# Side-chain swaps in a nanobody designed against a MobA-like protein

Target, a MobA-like protein from Catenovulum (possibly a single domain): MKIAAVIMAAGQSSRFKDCKHLAQIGESCLLRLVYKSLQQTNIDDIYIITGHWHQQISQYFAQHTNQHINILYNPNWQAGIGNSIAFAVSKLTDKYNAILITLADQVAITGAEYQQLLDTFTNQQADISCAQYNHTKGVPAIFRHTTFAELCKLAGDKGAKKLLNSRQFNSVTCTLDSAAIDIDTQQQLRQYLAHKMG

Starting nanobody (VHH): QVQLVESGGGSAQPGGSLRLSCAVSGSIDRVLVAGWFRQAPGKQRELVARIIGKNSFTNYADSVKGRFTISRDNGWNTVYLQSNSLKPEDSAVYYCNVVAIPRGLPNPAEYWGQGTQVTVSS

Co-folded model of the target and the binder:
Amino acid sequence: MKIAAVIMAAGQSSRFKDCKHLAQIGESCLLRLVYKSLQQTNIDDIYIITGHWHQQISQYFAQHTNQHINILYNPNWQAGIGNSIAFAVSKLTDKYNAILITLADQVAITGAEYQQLLDTFTNQQADISCAQYNHTKGVPAIFRHTTFAELCKLAGDKGAKKLLNSRQFNSVTCTLDSAAIDIDTQQQLRQYLAHKMG
Amino acid sequence: QVQLVESGGGSAQPGGSLRLSCAVSGSIDRVLVAGWFRQAPGKQRELVARIIGKNSFTNYADSVKGRFTISRDNGWNTVYLQSNSLKPEDSAVYYCNVVAIPRGLPNPAEYWGQGTQVTVSS
Repeated sequence: MKIAAVIMAAGQSSRFKDCKHLAQIGESCLLRLVYKSLQQTNIDDIYIITGHWHQQISQYFAQHTNQHINILYNPNWQAGIGNSIAFAVSKLTDKYNAILITLADQVAITGAEYQQLLDTFTNQQADISCAQYNHTKGVPAIFRHTTFAELCKLAGDKGAKKLLNSRQFNSVTCTLDSAAIDIDTQQQLRQYLAHKMG
Repeated sequence: QVQLVESGGGSAQPGGSLRLSCAVSGSIDRVLVAGWFRQAPGKQRELVARIIGKNSFTNYADSVKGRFTISRDNGWNTVYLQSNSLKPEDSAVYYCNVVAIPRGLPNPAEYWGQGTQVTVSS
């Protein structure tokens, strides 16, 4: 089974005033920390989906690593996250049996937690394995190829959550309370860092 | 500008066979998924079979497993549904469905054929 991770980093993040995905944490940034957490797993490949901040994200990785980074630019990023997910999945349908979708600001999720989600998916025959937190289902989530047609039809500002609640697909959940941590402003980032450091 | 044209429908006896074809044409960069759906009178449209990606992963409705086979040519110019051991319950309008990236655009779109009638006598 071959599984790709897709980090959604196409949005504008206007409340942050700058590119939130590149907000600095020590010698790194939010997006790079998510990337590194996925690297700690047995995921086959990792893709970053860019949009508004594509040039800045590309330059960041070019300046901070010699490692090849799979970056897919969505020129229609303004159409919303649903459009960006459809774009990403459409580039990957020929290579992968399943796709893990996660967000560029989900820095609280550890590599072990991503691996737990992968293990849950691998041990089940379900179409979807998704995070559960705050009495809801969400990303990060793993989508088996049986869902690719529906992922490719996503549009607008609605993400994959509609598929997570659909009776069309069998889903299983993995409790990941860290996925509930939301960083939308620089104040929230500072609060997260203060809590993390004690 | 993308067109799907079904053919091969018609009448069959119980236990008989029909082979449905869907000709795929137009300005297409890449086909991602093709499938067959059906709709009987008074019922909702339902998935019959899908073929996904270059590796041709297939998915079938439980009601047709072992009897129907979806296939395609290498270029995705034609998608087939070989429908064997037909039952009266298989009577429906069958629709070809394709998800593809149209030429010059970054995102996939969904396309439907006009449908072809399959009637299995009782």

Residues are numbered sequentially along each chain, not by an antibody scheme. The target site includes helical residues from Asn83 to Lys91 and from His145 to Lys153, with loop residues around Pro75 and Asp94. All structures and outcomes here are computed, not measured. Each candidate is made from, and compared with, the current lead, the best design up to that point.

## Arg50→Tyr/Lys54→Tyr

The short version for Arg50→Tyr/Lys54→Tyr: much weaker predicted binding. In CDR2, Arg50 rests against target Ala149 and forms a salt bridge with Glu150, while Lys54 contacts target Asp94 and shares a backbone hydrogen bond with it. The candidate cannot be placed reliably. Removing two positive charges beside acidic residues is a plausible cause, but neither swap is tested alone.

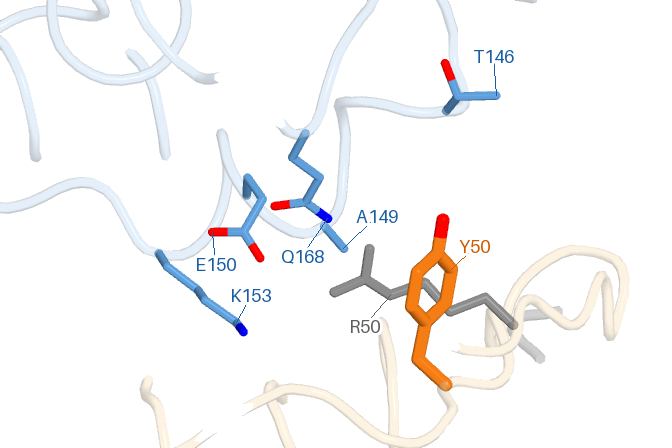
Arg50→Tyr near target Ala149, Glu150 and Lys153, with the old side chain gray, the new one orange and target residues blue. Throughout, dashed lines are the polar contacts of just the one model drawn; the text goes by what most predictions agree on, which may be fewer bonds.

## Pro108→Ser

For the Pro108→Ser variant, predicted affinity falls sharply. The CDR3 proline nestles against target Ala86, Ser90 and Cys152. Serine trades this packing for a hydrogen bond to the Cys152 backbone. Binder Pro106 also loses target Phe87, and binder Asn107 loses its bond to the target Asn83 backbone, suggesting that the ring helps position its neighbors.

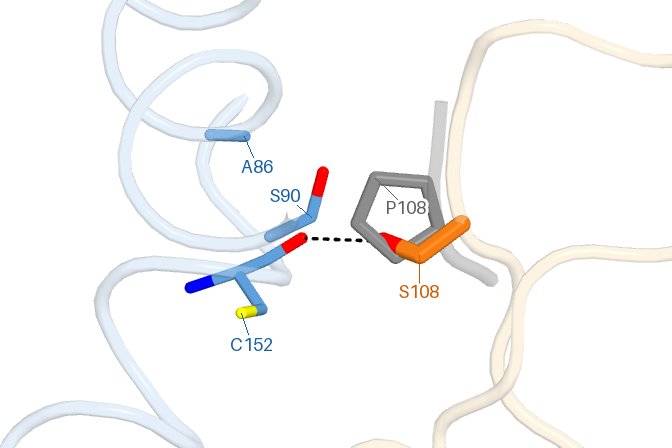
Pro108→Ser beside target Ala86, Ser90 and Cys152.

## Pro108→Phe

Following Pro108→Phe, modelled binding is greatly reduced, and the complex has no dependable geometry. Phenylalanine is nonpolar, but it may be too large for the space between target Ala86, Ser90 and Cys152, and it lacks proline's backbone constraint.

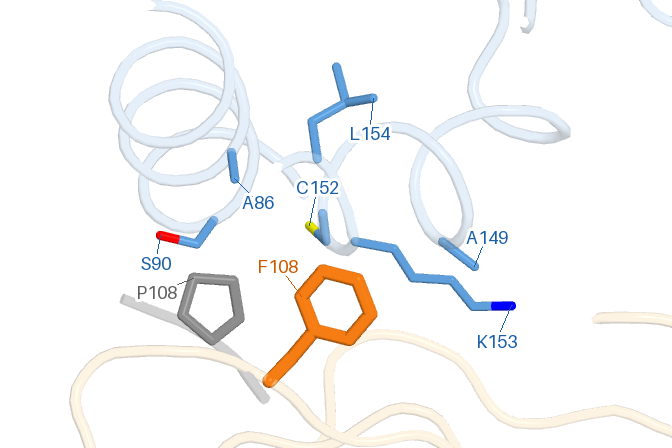
Pro108→Phe among target Ala86, Ser90, Cys152 and their neighbors.

## Pro106→Val

If Pro106→Val is introduced, the predicted verdict for binding is improvement. This CDR3 proline lies against target Pro75, Asn76 and Phe87, and valine keeps only Pro75 and Phe87. A branched hydrocarbon suits those nonpolar partners, though the contacts alone do not explain the gain. The candidate becomes the current lead.

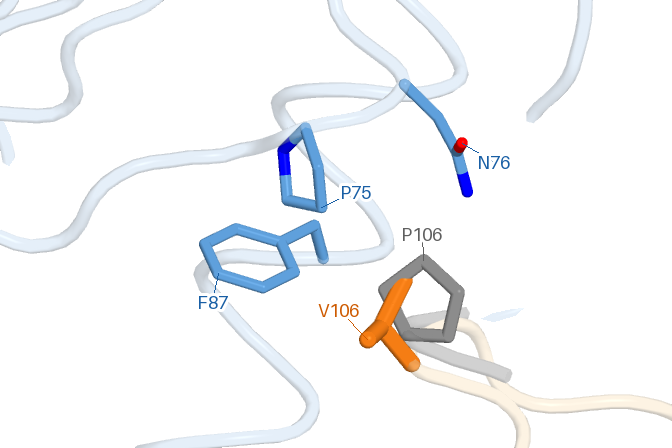
Pro106→Val beside target Pro75, Asn76 and Phe87.

## Val33→Gly

According to the prediction, the Val33→Gly variant binds far more weakly than the current lead. Val33 in CDR1 covers target Ala149. Glycine removes that nonpolar surface and may loosen the loop, and no credible binding mode emerges.

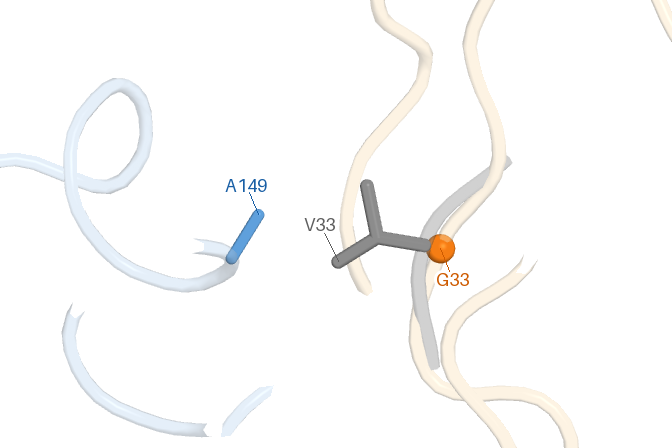
Val33→Gly near target Ala149, with the variant laid onto the earlier design's pose.

## Pro108→Ile

The short version for Pro108→Ile: binding is predicted to be much worse. Nothing can be placed with confidence to replace proline's contacts with target Ala86, Ser90 and Cys152. Since an aliphatic side chain fares as poorly as an aromatic one, shape or backbone rigidity probably matters more here than hydrophobicity.

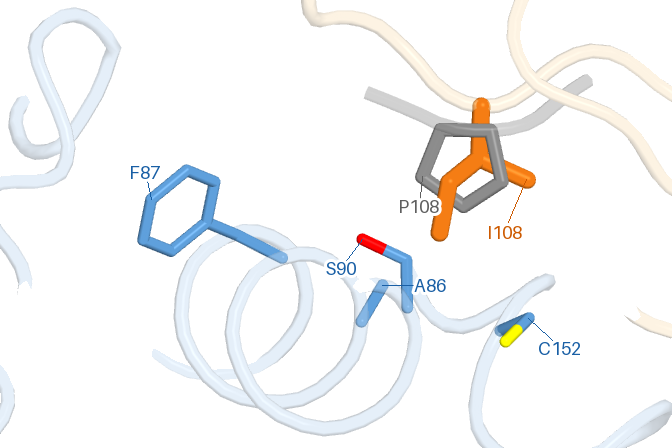
Pro108→Ile near target Ala86, Phe87, Ser90 and Cys152, with the variant laid onto the earlier design's pose.

## Leu32→Ser

For the Leu32→Ser variant, computed affinity drops steeply. Leu32 in CDR1 leans on target Ser90, and with serine the docking becomes uncertain. The short polar side chain presumably cannot cover the helix surface as leucine does.

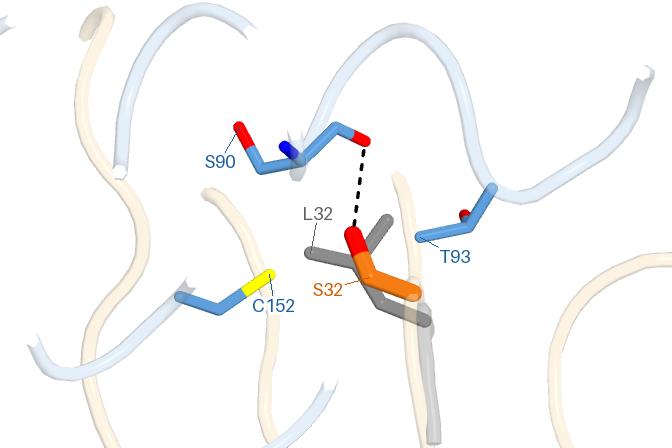
Leu32→Ser near target Ser90, Thr93 and Cys152.

## Val99→Ile

Following Val99→Ile, predicted binding is enhanced. Val99 in CDR3 only grazes target Ala149 and Cys152, whereas isoleucine sits firmly against Ala149 and Lys153. Binder Ile52 also gains contact with target Phe148. The extra carbon appears to fill a small gap, and the swap joins Val106 in the current lead.

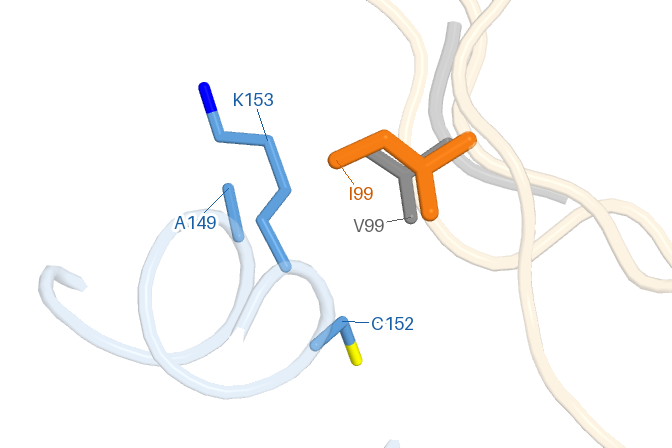
Val99→Ile beside target Ala149, Cys152 and Lys153.

## Ile99→Phe

If Ile99→Phe is introduced, the expected result for binding is severe impairment. Isoleucine's fit against target Ala149 and Lys153 gives way to an unreliable model of the complex. A gap that accepts one more carbon seems too tight for an aromatic ring.

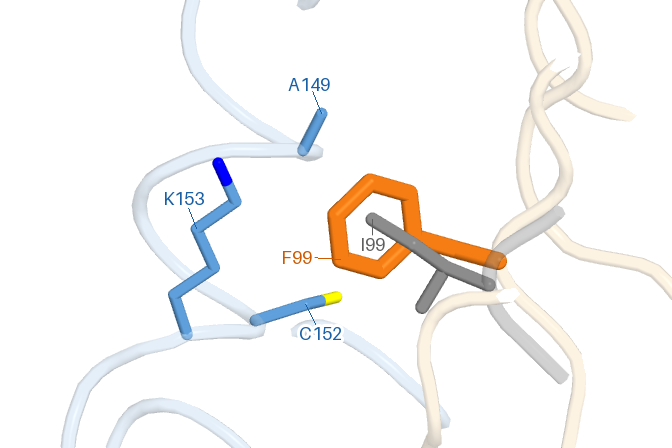
Ile99→Phe beside target Ala149, Cys152 and Lys153.

## Ile99→Val/Pro108→Ala

According to the prediction, the Ile99→Val/Pro108→Ala variant binds less well than the current lead. Valine again only skims target Ala149 and Cys152. Alanine loses target Ala86 and Ser90 and just brushes Cys152, which binder Leu32 now contacts. Both swaps thin the packing, but valine is already the less favored residue at 99, so alanine's own share is unclear.

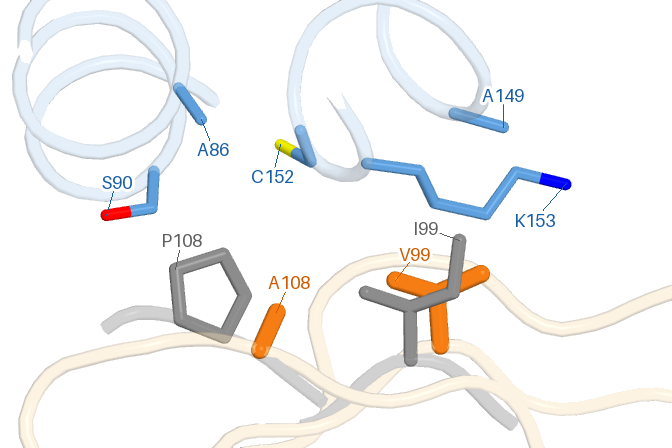
Ile99→Val/Pro108→Ala near target Ala86, Ser90, Ala149, Cys152 and Lys153.

## Glu110→Asp

The short version for Glu110→Asp: binding is predicted to weaken. Glu110 in CDR3 lies along target Lys153 and forms a salt bridge with it. Aspartate keeps the charge but hardly reaches the lysine, so the pairing appears to need glutamate's extra methylene.

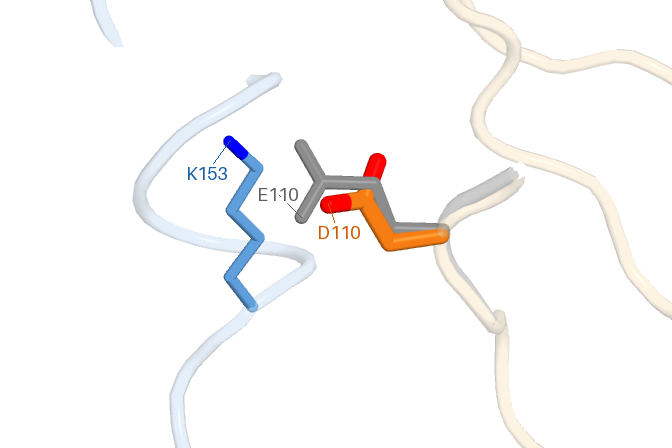
Glu110→Asp beside target Lys153.

## Phe57→Asn/Asn59→Gln

For the Phe57→Asn/Asn59→Gln variant, predicted affinity falls. In CDR2, Phe57 lies against target Asn97 and His145. Asparagine keeps the His145 contact and hydrogen-bonds to Asn97, while position 59 meets target Thr146 before and after. The new bond may not repay the lost aromatic surface, although the two swaps cannot be separated.

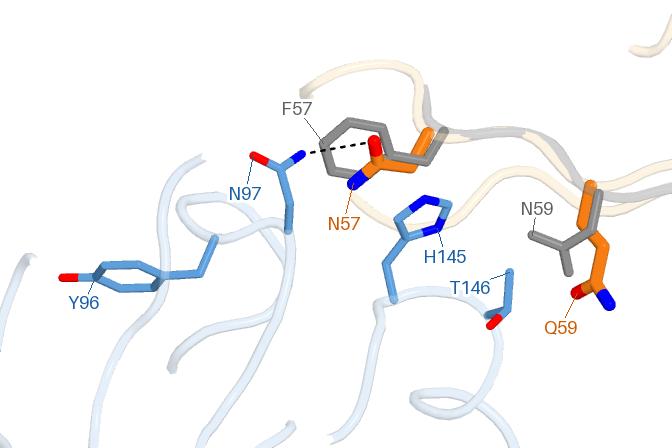
Phe57→Asn/Asn59→Gln near target Tyr96, Asn97, His145 and Thr146.

## Arg30→Tyr

Following Arg30→Tyr, computed binding is strongly reduced. Arg30 in CDR1 forms a salt bridge with target Asp94 and hydrogen-bonds to Thr93 and the Ser90 backbone. Tyrosine makes only glancing contact with target Ser90 and Lys91. This polar patch seems to call for arginine's charge and multiple hydrogen-bond donors.

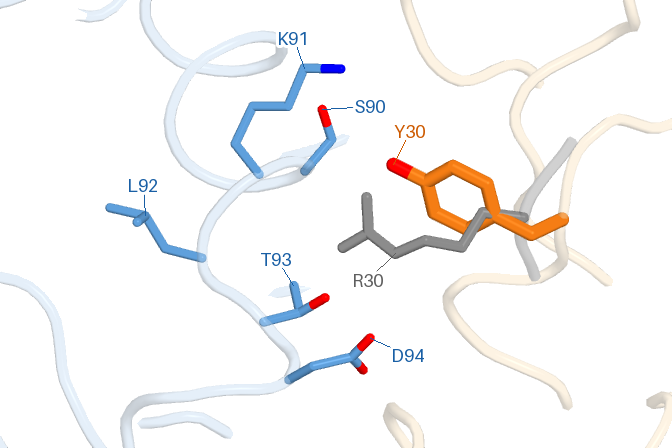
Arg30→Tyr near target Ser90, Lys91, Thr93 and Asp94.

## Val33→Ile/Asn55→Arg

If Val33→Ile/Asn55→Arg is introduced, binding is predicted to improve. Isoleucine keeps target Ala149 and adds Phe148. In CDR2, Asn55 hydrogen-bonds to the target Asp94 backbone, whereas the longer arginine bonds to target Asn97 and the Lys95 backbone. Meanwhile, binder Ile52 loses target Phe148 and binder Ile99 loses target Lys153. Either swap, or both, could account for the gain, and both enter the current lead.

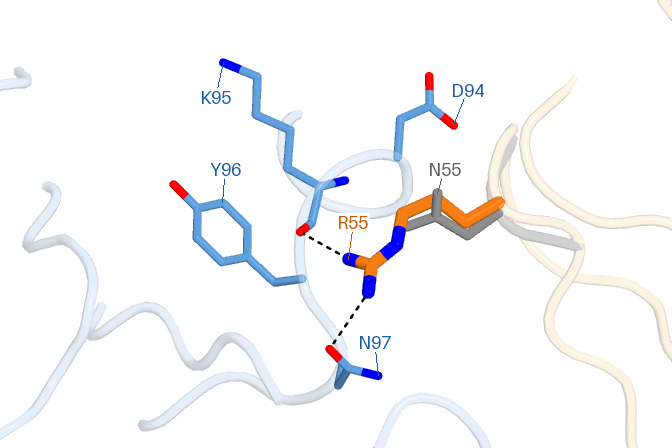
Asn55→Arg beside target Asp94, Lys95, Tyr96 and Asn97.

## Ile33→Tyr/Pro108→Val

According to the prediction, the Ile33→Tyr/Pro108→Val variant binds far worse than the current lead, and its placement is doubtful. Tyrosine may crowd target Phe148 and Ala149, where isoleucine fits. Valine removes the ring seated against target Ala86, Ser90 and Cys152. The earlier single swaps of that proline are all very costly in the models, so tyrosine need not be responsible.

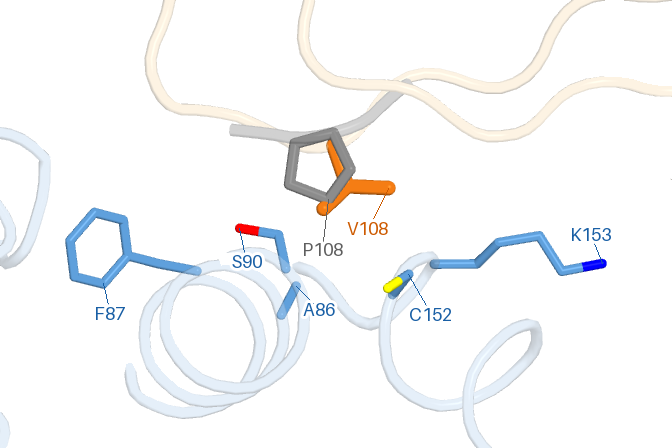
Pro108→Val near target Ala86, Ser90 and Cys152, with the variant laid onto the earlier design's pose.

## Ile99→Gln

The short version for Ile99→Gln: a large predicted loss of binding. Glutamine retains isoleucine's contact with target Ala149 and adds a hydrogen bond to its backbone, so the contacts do not account for the loss. Burying a polar amide may cost more than that bond returns.

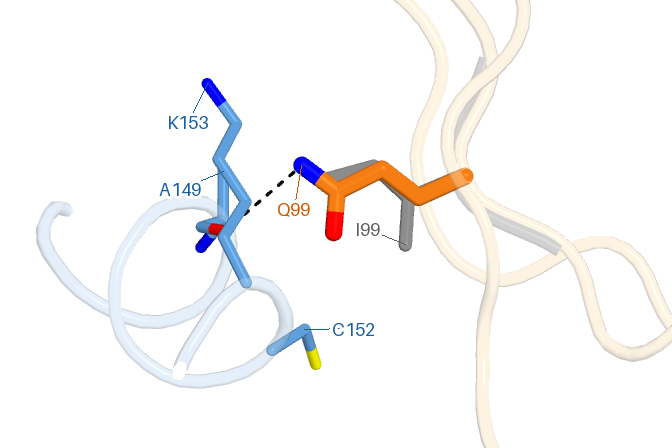
Ile99→Gln beside target Ala149, Cys152 and Lys153.

## The final design

The best design overall carries Val33→Ile/Asn55→Arg/Val99→Ile/Pro106→Val. It is predicted to bind far better than the starting nanobody, and its interface is modelled with confidence.

Final sequence: QVQLVESGGGSAQPGGSLRLSCAVSGSIDRVLIAGWFRQAPGKQRELVARIIGKRSFTNYADSVKGRFTISRDNGWNTVYLQSNSLKPEDSAVYYCNVIAIPRGLVNPAEYWGQGTQVTVSS

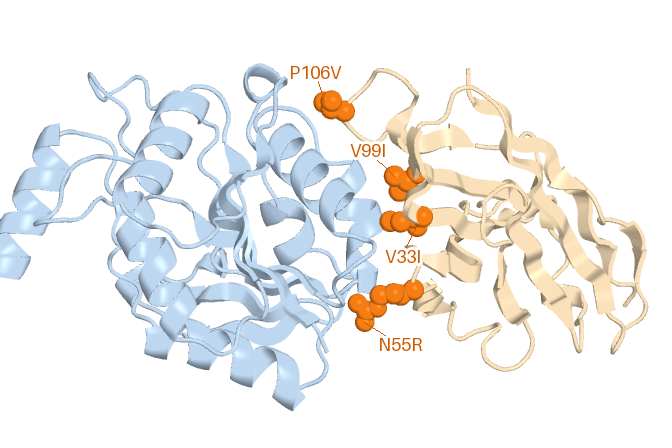
The whole final complex, with the target pale blue, the binder pale orange and side chains that differ from the start as orange spheres.

## What this target wants from a binder

The predictions favor closely fitted aliphatic side chains over the helices: binder Pro108 against target Ala86, Ser90 and Cys152, Leu32 against Ser90, and Ile99 against Ala149. Binder Val106 suits target Pro75 and Phe87, next to binder Asn107, which hydrogen-bonds to target Asn76 and Asn83. Position 33 appears to need an aliphatic side chain over target Ala149, with isoleucine supported only in combination with Arg55.

Around this core, they favor long charged side chains, with binder Arg30 reaching target Asp94 and binder Glu110 reaching target Lys153. Binder Arg50, Lys54 and Phe57 also seem worth keeping, though the evidence comes from paired swaps.

The changes to avoid are replacing Pro108, putting an aromatic ring or an amide at 99, cutting Leu32 to serine or position 33 to glycine, and removing or shortening the salt-bridging residues. In these models, a new hydrogen bond does not by itself make up for a poorer nonpolar fit.